Researcher: The target is a GIY-YIG domain-containing protein from Eubacteriales: MCYTYIIRCKNNTLYTGYTTDIIRRMEEHKKGINSKYTRAKGFDKLEVFFESDSKSQAMKLEYYIKKLSKSKKIWIINNPEFFIDEVKDKFQISIGKINKS

The starting nanobody, numbered sequentially, is: EVQLVESGGGVVQPGGSLRLSCAASGFTFSDYNMYWYRQAAGIERELIAAIVKGGRVGYVDSVKGRFTISRDNSENTMYLQMNSLRAEDTGLYYCAREDPLPLPMGNYNMYLSWGQGTLVTVSS

Predicted structure:
């Protein structure tokens, strides 16, 4: 599975990224490694992430979300199921969930 | 040619109601997601409510429970029922359609087709 995510930084900005391993990537952001942005701005929390079946879809979705305004990103964070339906003609995605079993 | 025409704006007292309409032409209305934005003076346009072609709706928190978006595909019209209006709801209300998006794309707002807007004034 491939993932596209939005995180919140300590300066209240939002960062969008792509990964194949959401748990590892969040630990990297917490430690400030392999991301100049979160090293500089500080990681606060993972707000939302989406699953895609292909790397191409996940990277295109990352690019799409990066071009959106902050208010639209906040919309996505608060309305993720709406967002999935909104973009279903372009992206085949589902809301990501961290399995804690 | 894509045309979107808003109507139903006006002046109301706080606590009042208005129903906005967006008449659409020049495209197959039922195939598109539709959006209501508003713009207060000095502020960029804000997405406040949206309805996908399949009927799922979404709202910002500030209007949840007070505003209801709906569409009538047989009339090519989208509606926004606004209840319990507040002074902060004052502004120009625009309907918008998302144009087909290329990937990669530039600024997202360049890919919206807009109406002319209808003014809502809530004055005490």
């Amino acid at each position: 599975m491939c993932y596209t995510y939005i995180i919140r930084c300590k300066n209240n900005t939002l960062y969008t990224g792509y990964t194949t391993d959401i748990i590892r990537r969040m630990e990297e952001h917490k430690k400030g490694i392999n991301s100049k942005y979160t090293r500089a701005k500080g990681f606060d929390k993972l707000e939302v992430f989406f699953e895609s079946d292909s790397k191409s879809q996940a990277m295109k979705l990352e690019y799409y979300i990066k071009k959106l305004s902050k208010s639209k990103k906040i919309w996505i964070i608060n309305n993720p199921e709406f967002f999935i339906d909104e973009v279903k003609d372009k992206f085949q995605i589902s809301i990501g969930k961290i399995n804690k079993s | 040619e894509v045309q979107l025409v808003e109507s139903g704006g006006g002046v109301v007292q706080p606590g009042g109601s208005l129903r906005l309409s967006c008449a659409a032409s020049g495209f197959t209305f039922s195939d598109y997601n539709m959006y209501w934005y508003r713009q207060a003076a000095g502020i960029e346009r804000e997405l406040i409510a949206a309805i996908v072609k399949g009927g799922r709706v979404g709202y910002v928190d500030s209007v949840k429970g007070r505003f209801t978006i709906s569409r009538d595909n047989s009339e090519n019209t989208m509606y926004l029922q606004m209840n319990s209006l507040r002074a902060e709801d004052t502004g120009l209300y625009y309907c918008a359609r998302e144009d087909p998006l290329p990937l990669p794309m530039g600024n997202y707002n360049m890919y919206l087709s807009w109406g002319q807007g209808t003014l809502v004034t809530v004055s005490s």

Modeller: All structures and binding effects here are computed, not measured.

Researcher: What does N107L do in the binder's CDR3?

Modeller: Predicted binding is improved, making this the running best. Asparagine has no stable partner, whereas leucine lies against target K60 and Y63 in a shifted pose. A nonpolar side chain probably suits the lysine's carbon chain and the tyrosine ring.

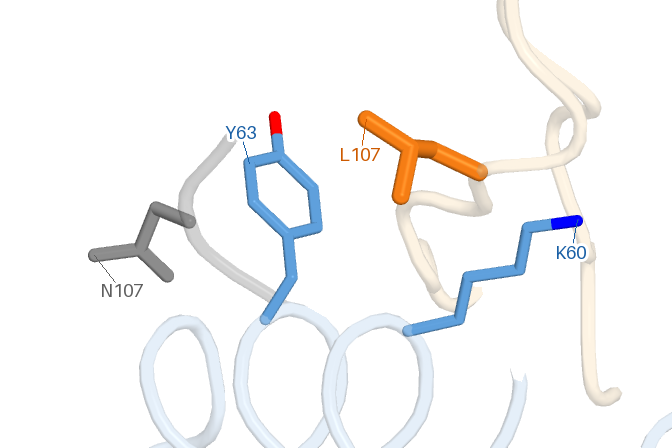
N107L beside target K60 and Y63, with the old side chain gray, the new one orange and target residues blue. Each close-up shows one of several predicted models, with close polar atoms joined by dashes; the discussion ignores those that don't recur across predictions.

Researcher: And V52M, in CDR2?

Modeller: It is predicted to be deleterious, so valine stays. Methionine adds target D85 to valine's contacts with F82 and E86, but binder N33 loses its hydrogen bond to the E86 backbone, and binder K53 its salt bridge to target D89. The longer side chain may crowd its neighbours.

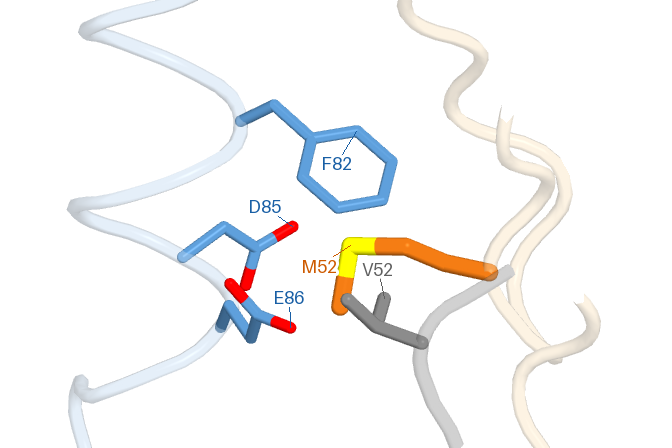
V52M with target F82, D85 and E86.

Researcher: How does Y108Q fare in CDR3?

Modeller: Predicted binding is reduced. Tyrosine rests against target Y64 and K90, while glutamine finds no lasting contact. The pose moves and binder L107 loses its packing, suggesting that the ring helps position the loop.

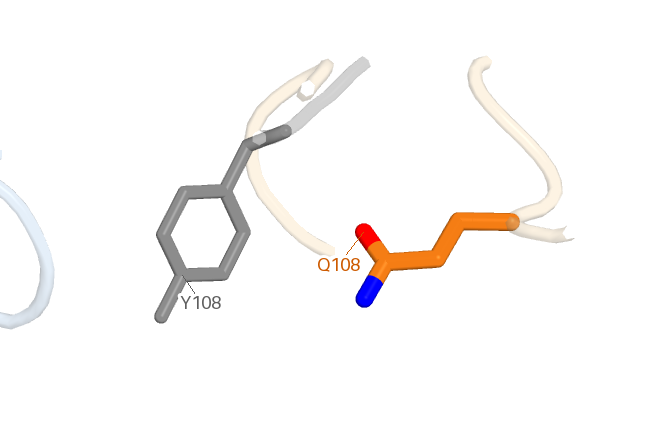
Y108Q, with the old binder overlaid on the new pose.

Researcher: What about Y108F?

Modeller: That is predicted to be neutral, and tyrosine stays. Phenylalanine keeps target Y64 and K90 and adds F91. The ring therefore seems to matter more than the hydroxyl.

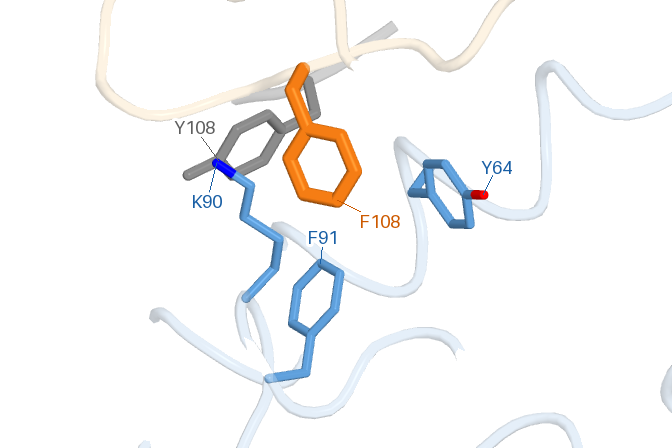
Y108F with target Y64, K90 and F91.

Researcher: What happens with N33S, in CDR1?

Modeller: A large predicted loss. Asparagine hydrogen-bonds to the backbone of target E86, which serine may be too short to reach. The variant cannot be placed reliably on the target, so that explanation is tentative.

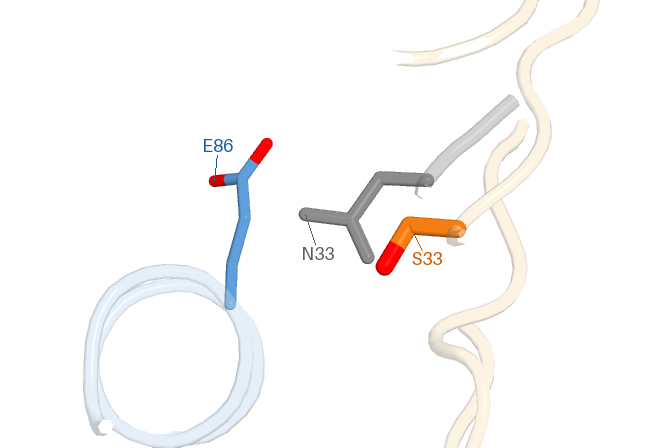
N33S with target E86.

Researcher: And N109E, in CDR3?

Modeller: This mutation is predicted to be beneficial and is carried forward. Asparagine only grazes target Y63 and K67; glutamate packs against both and hydrogen-bonds to Y63. Its extra reach probably helps, and its negative charge may suit the nearby lysine.

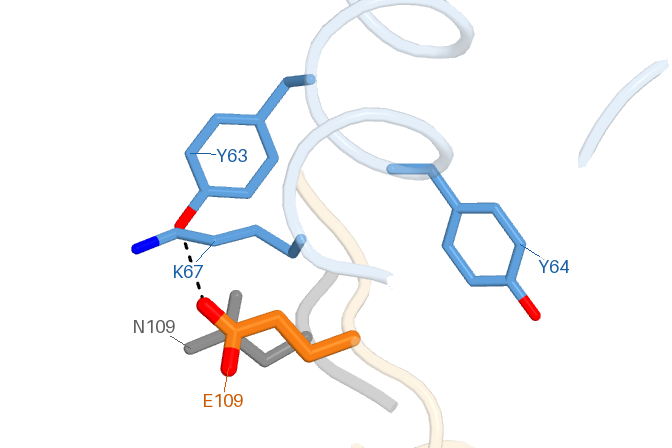
N109E with target Y63, Y64 and K67.

Researcher: What does P100D do in the same loop?

Modeller: Predicted binding is essentially unchanged, so proline remains. Neither residue contacts the target consistently in this design, which may explain the tolerance.

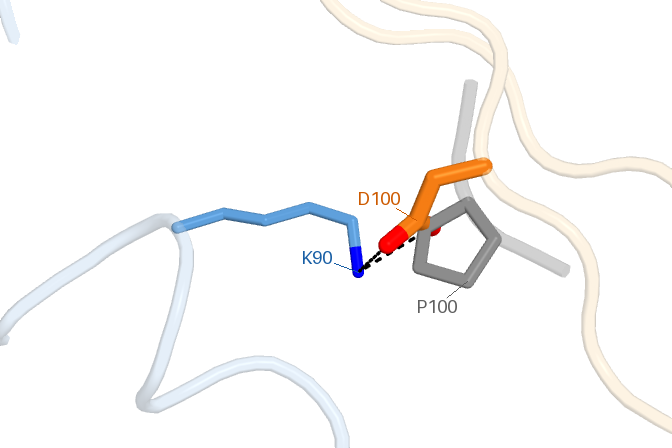
P100D with target K90.

Researcher: And M110N, further along CDR3?

Modeller: It is inferior by the score. Methionine nestles against target Y64, L68 and K72, whereas asparagine holds none of them, and binder L107 also loses its packing. A short polar side chain seems ill suited to this largely nonpolar patch.

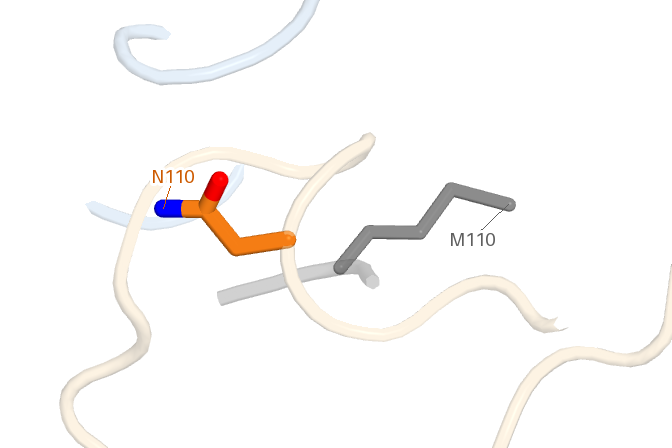
M110N, with the old binder overlaid on the new pose.

Researcher: How does V52M/M110L fare, spanning CDR2 and CDR3?

Modeller: Predicted binding is reduced, and neither mutation is kept. Binder M52 touches the same target residues as valine, but the bonds from binder N33 and K53 disappear, as with V52M alone. The pose shifts, leaving binder L110 without a stable contact.

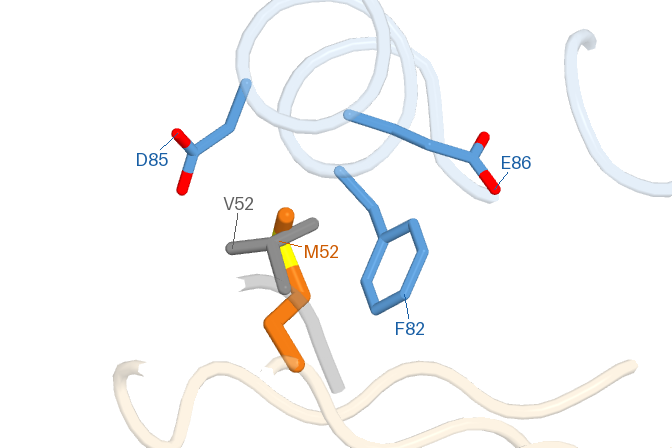
V52M with target F82, D85 and E86.

Researcher: And V52T/M110L?

Modeller: A predicted gain, and the pair joins the running best. Threonine keeps target F82 but releases D85 and E86, while leucine keeps target Y64 and L68 but releases K72. Binder E98 switches its salt bridge from target K90 to K72, and binder E109 loses its hydrogen bond. Comparison with the previous trial favors threonine over methionine, perhaps for its compactness, but neither mutation alone can be credited with the gain.

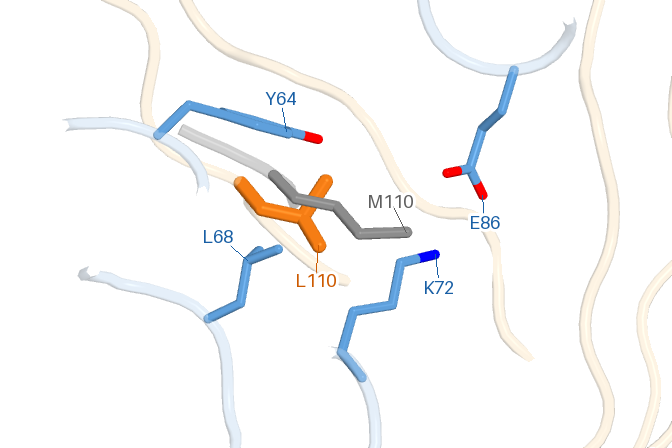
M110L with target Y64, L68, K72 and E86.

Researcher: What does L110N do on that background?

Modeller: Predicted binding is sharply reduced. Leucine's packing against target Y64 and L68 vanishes, the pose shifts, and binder E98 loses its bridge to target K72. Asparagine again seems unable to replace a hydrophobic side chain here.

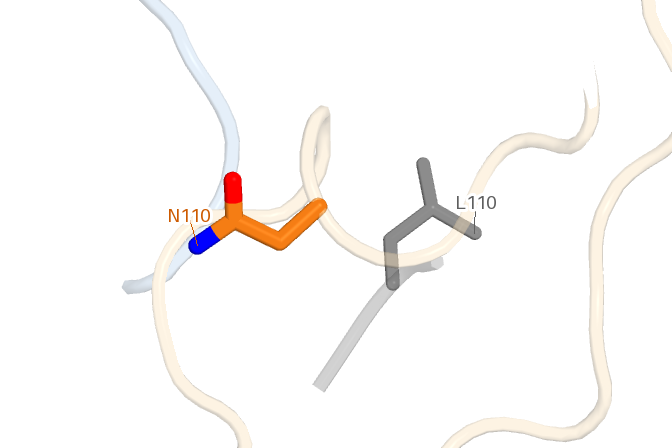
L110N, with the old binder overlaid on the new pose.

Researcher: What about V57I, in CDR2?

Modeller: It is about level by the score, so valine stays. Both side chains merely brush target F82, and the added carbon apparently finds little to do.

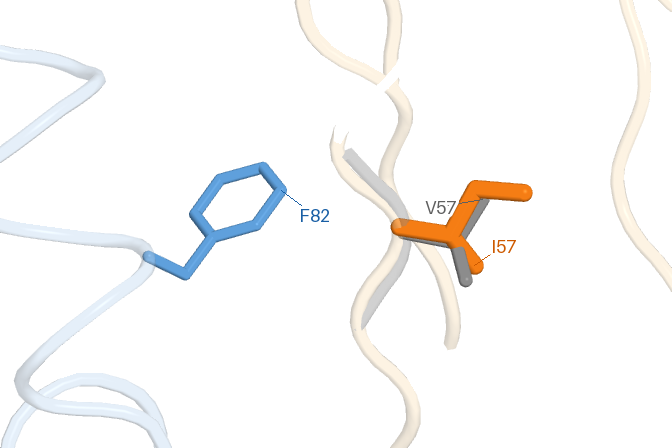
V57I with target F82.

Researcher: And L110W, back in CDR3?

Modeller: It is predicted to be neutral, and leucine remains. Tryptophan keeps target Y64 and L68 and adds K72, but salt bridges from binder R56 and E98 are lost, possibly offsetting that. The patch appears to accept a bulkier hydrophobic group.

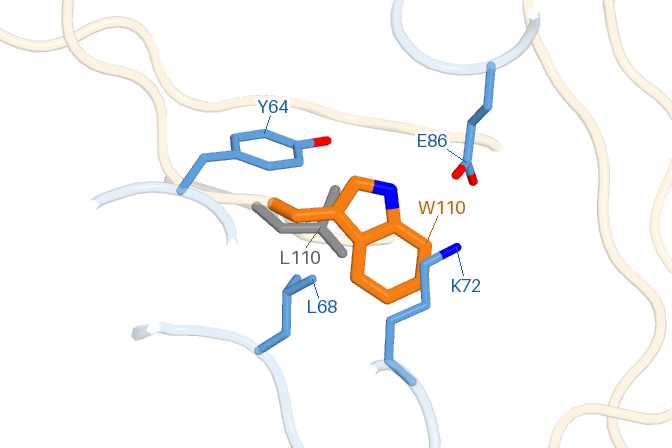
L110W with target Y64, L68, K72 and E86.

Researcher: What comes of L107W/E109G, both in CDR3?

Modeller: The pair is far inferior by the score. Tryptophan meets target K60 and Y63 as leucine does. Glutamate by now only skims target Y63, Y64 and K67, and glycine skims just Y64. Binder L47 loses its backbone hydrogen bond to target S71. Added bulk or a looser loop could be responsible; this trial cannot separate them.

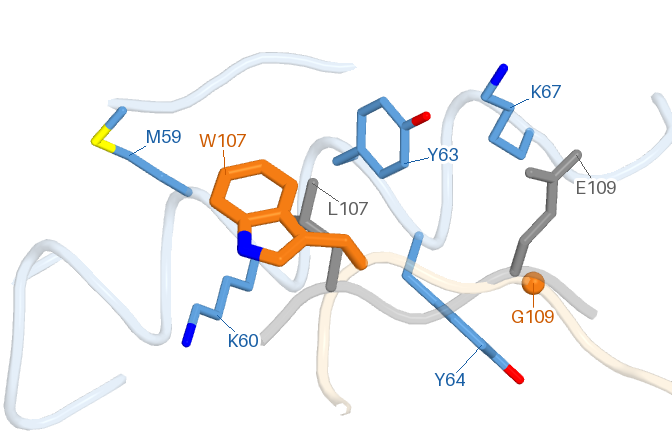
L107W/E109G with target M59, K60, Y63, Y64 and K67.

Researcher: And V57I/E98L, in CDR2 and CDR3?

Modeller: Together they are predicted to be strongly deleterious. Isoleucine still just brushes target F82, while leucine gives up glutamate's salt bridge to target K72 and scarcely reaches Y64 and E86. Since V57I alone is neutral, E98L is the likely cause. The charge seems useful despite sitting near the acidic target E86.

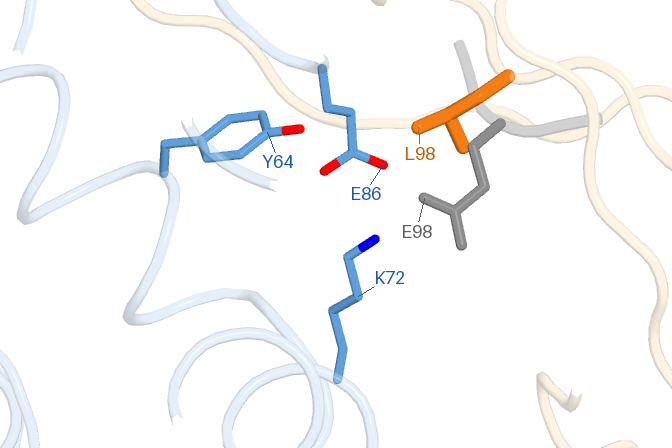
E98L with target Y64, K72 and E86.

Researcher: How about G106Q, in CDR3?

Modeller: It brings a large predicted loss. Glycine lightly touches target K60, and glutamine has no stable partner. Salt bridges to target D85 and K72 go, but they also go with the neutral L110W, so contacts do not readily explain this. The loop may need glycine's backbone freedom.

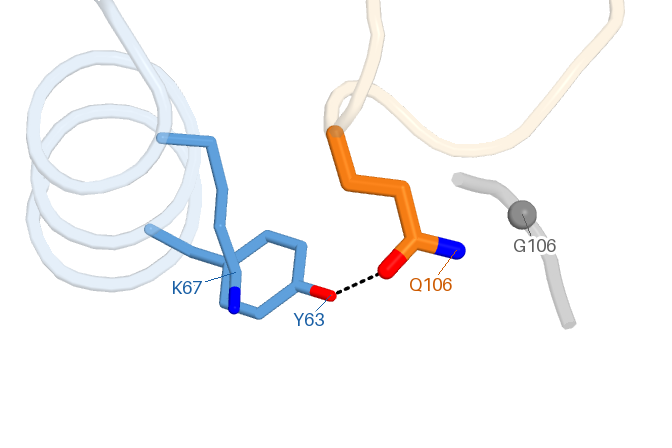
G106Q with target Y63 and K67, the old binder overlaid on the new pose.

Researcher: And N33D, in CDR1?

Modeller: Predicted binding is about unchanged, and asparagine stays. In the running best it only grazes target E86. Aspartate puts a like charge near that residue without evident cost, so size may matter more than charge here.

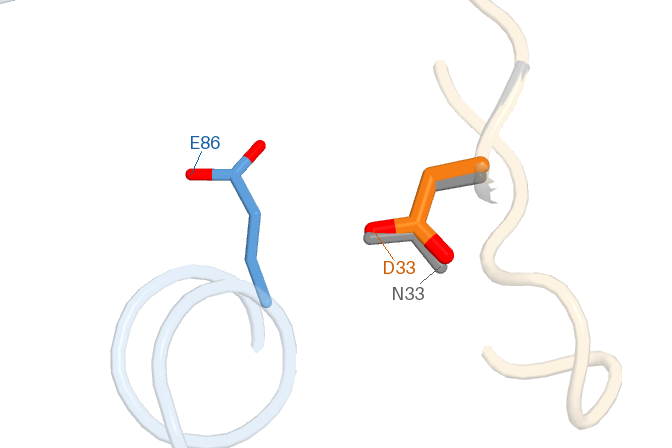
N33D with target E86.

Researcher: Which design is best overall?

Modeller: The one carrying V52T/N107L/N109E/M110L. Its predicted binding is greatly improved over the start, and its interface is modelled with confidence: EVQLVESGGGVVQPGGSLRLSCAASGFTFSDYNMYWYRQAAGIERELIAAITKGGRVGYVDSVKGRFTISRDNSENTMYLQMNSLRAEDTGLYYCAREDPLPLPMGLYELYLSWGQGTLVTVSS

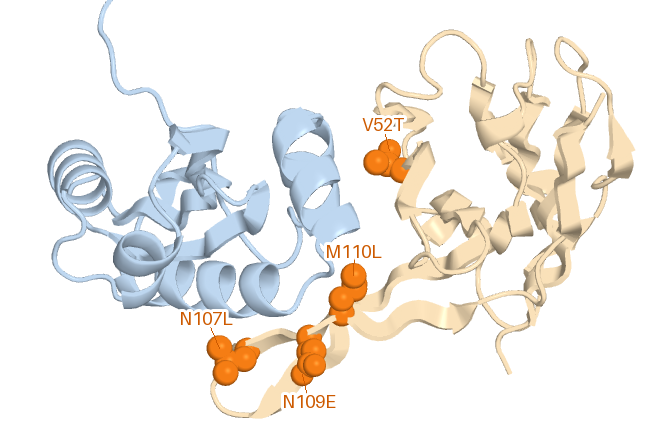
The whole complex, with the target pale blue, the binder pale orange and the V52T/N107L/N109E/M110L side chains as orange spheres.

Researcher: What does this target want from a binder?

Modeller: The predictions favor hydrophobic CDR3 side chains along the target's K60 to L68 stretch: leucine at binder 107 against target K60 and Y63, an aromatic ring at binder 108 against target Y64 and neighbouring K90 and F91, and leucine or another sizeable nonpolar residue at binder 110 against target Y64 and L68. They also favor glutamate at binder 98, paired with a target lysine, and at binder 109.

Elsewhere, binder L47, A50 and V60 cover target W75, binder Y35 hydrogen-bonds to target E86, and binder R56 pairs with target D85, though no trial tests these. A compact side chain at binder 52 suits target F82.

On the binder, the predictions argue against methionine at 52, serine at 33, leucine at 98, glutamine in place of G106, polar amides at 108 or 110, and the combination L107W/E109G.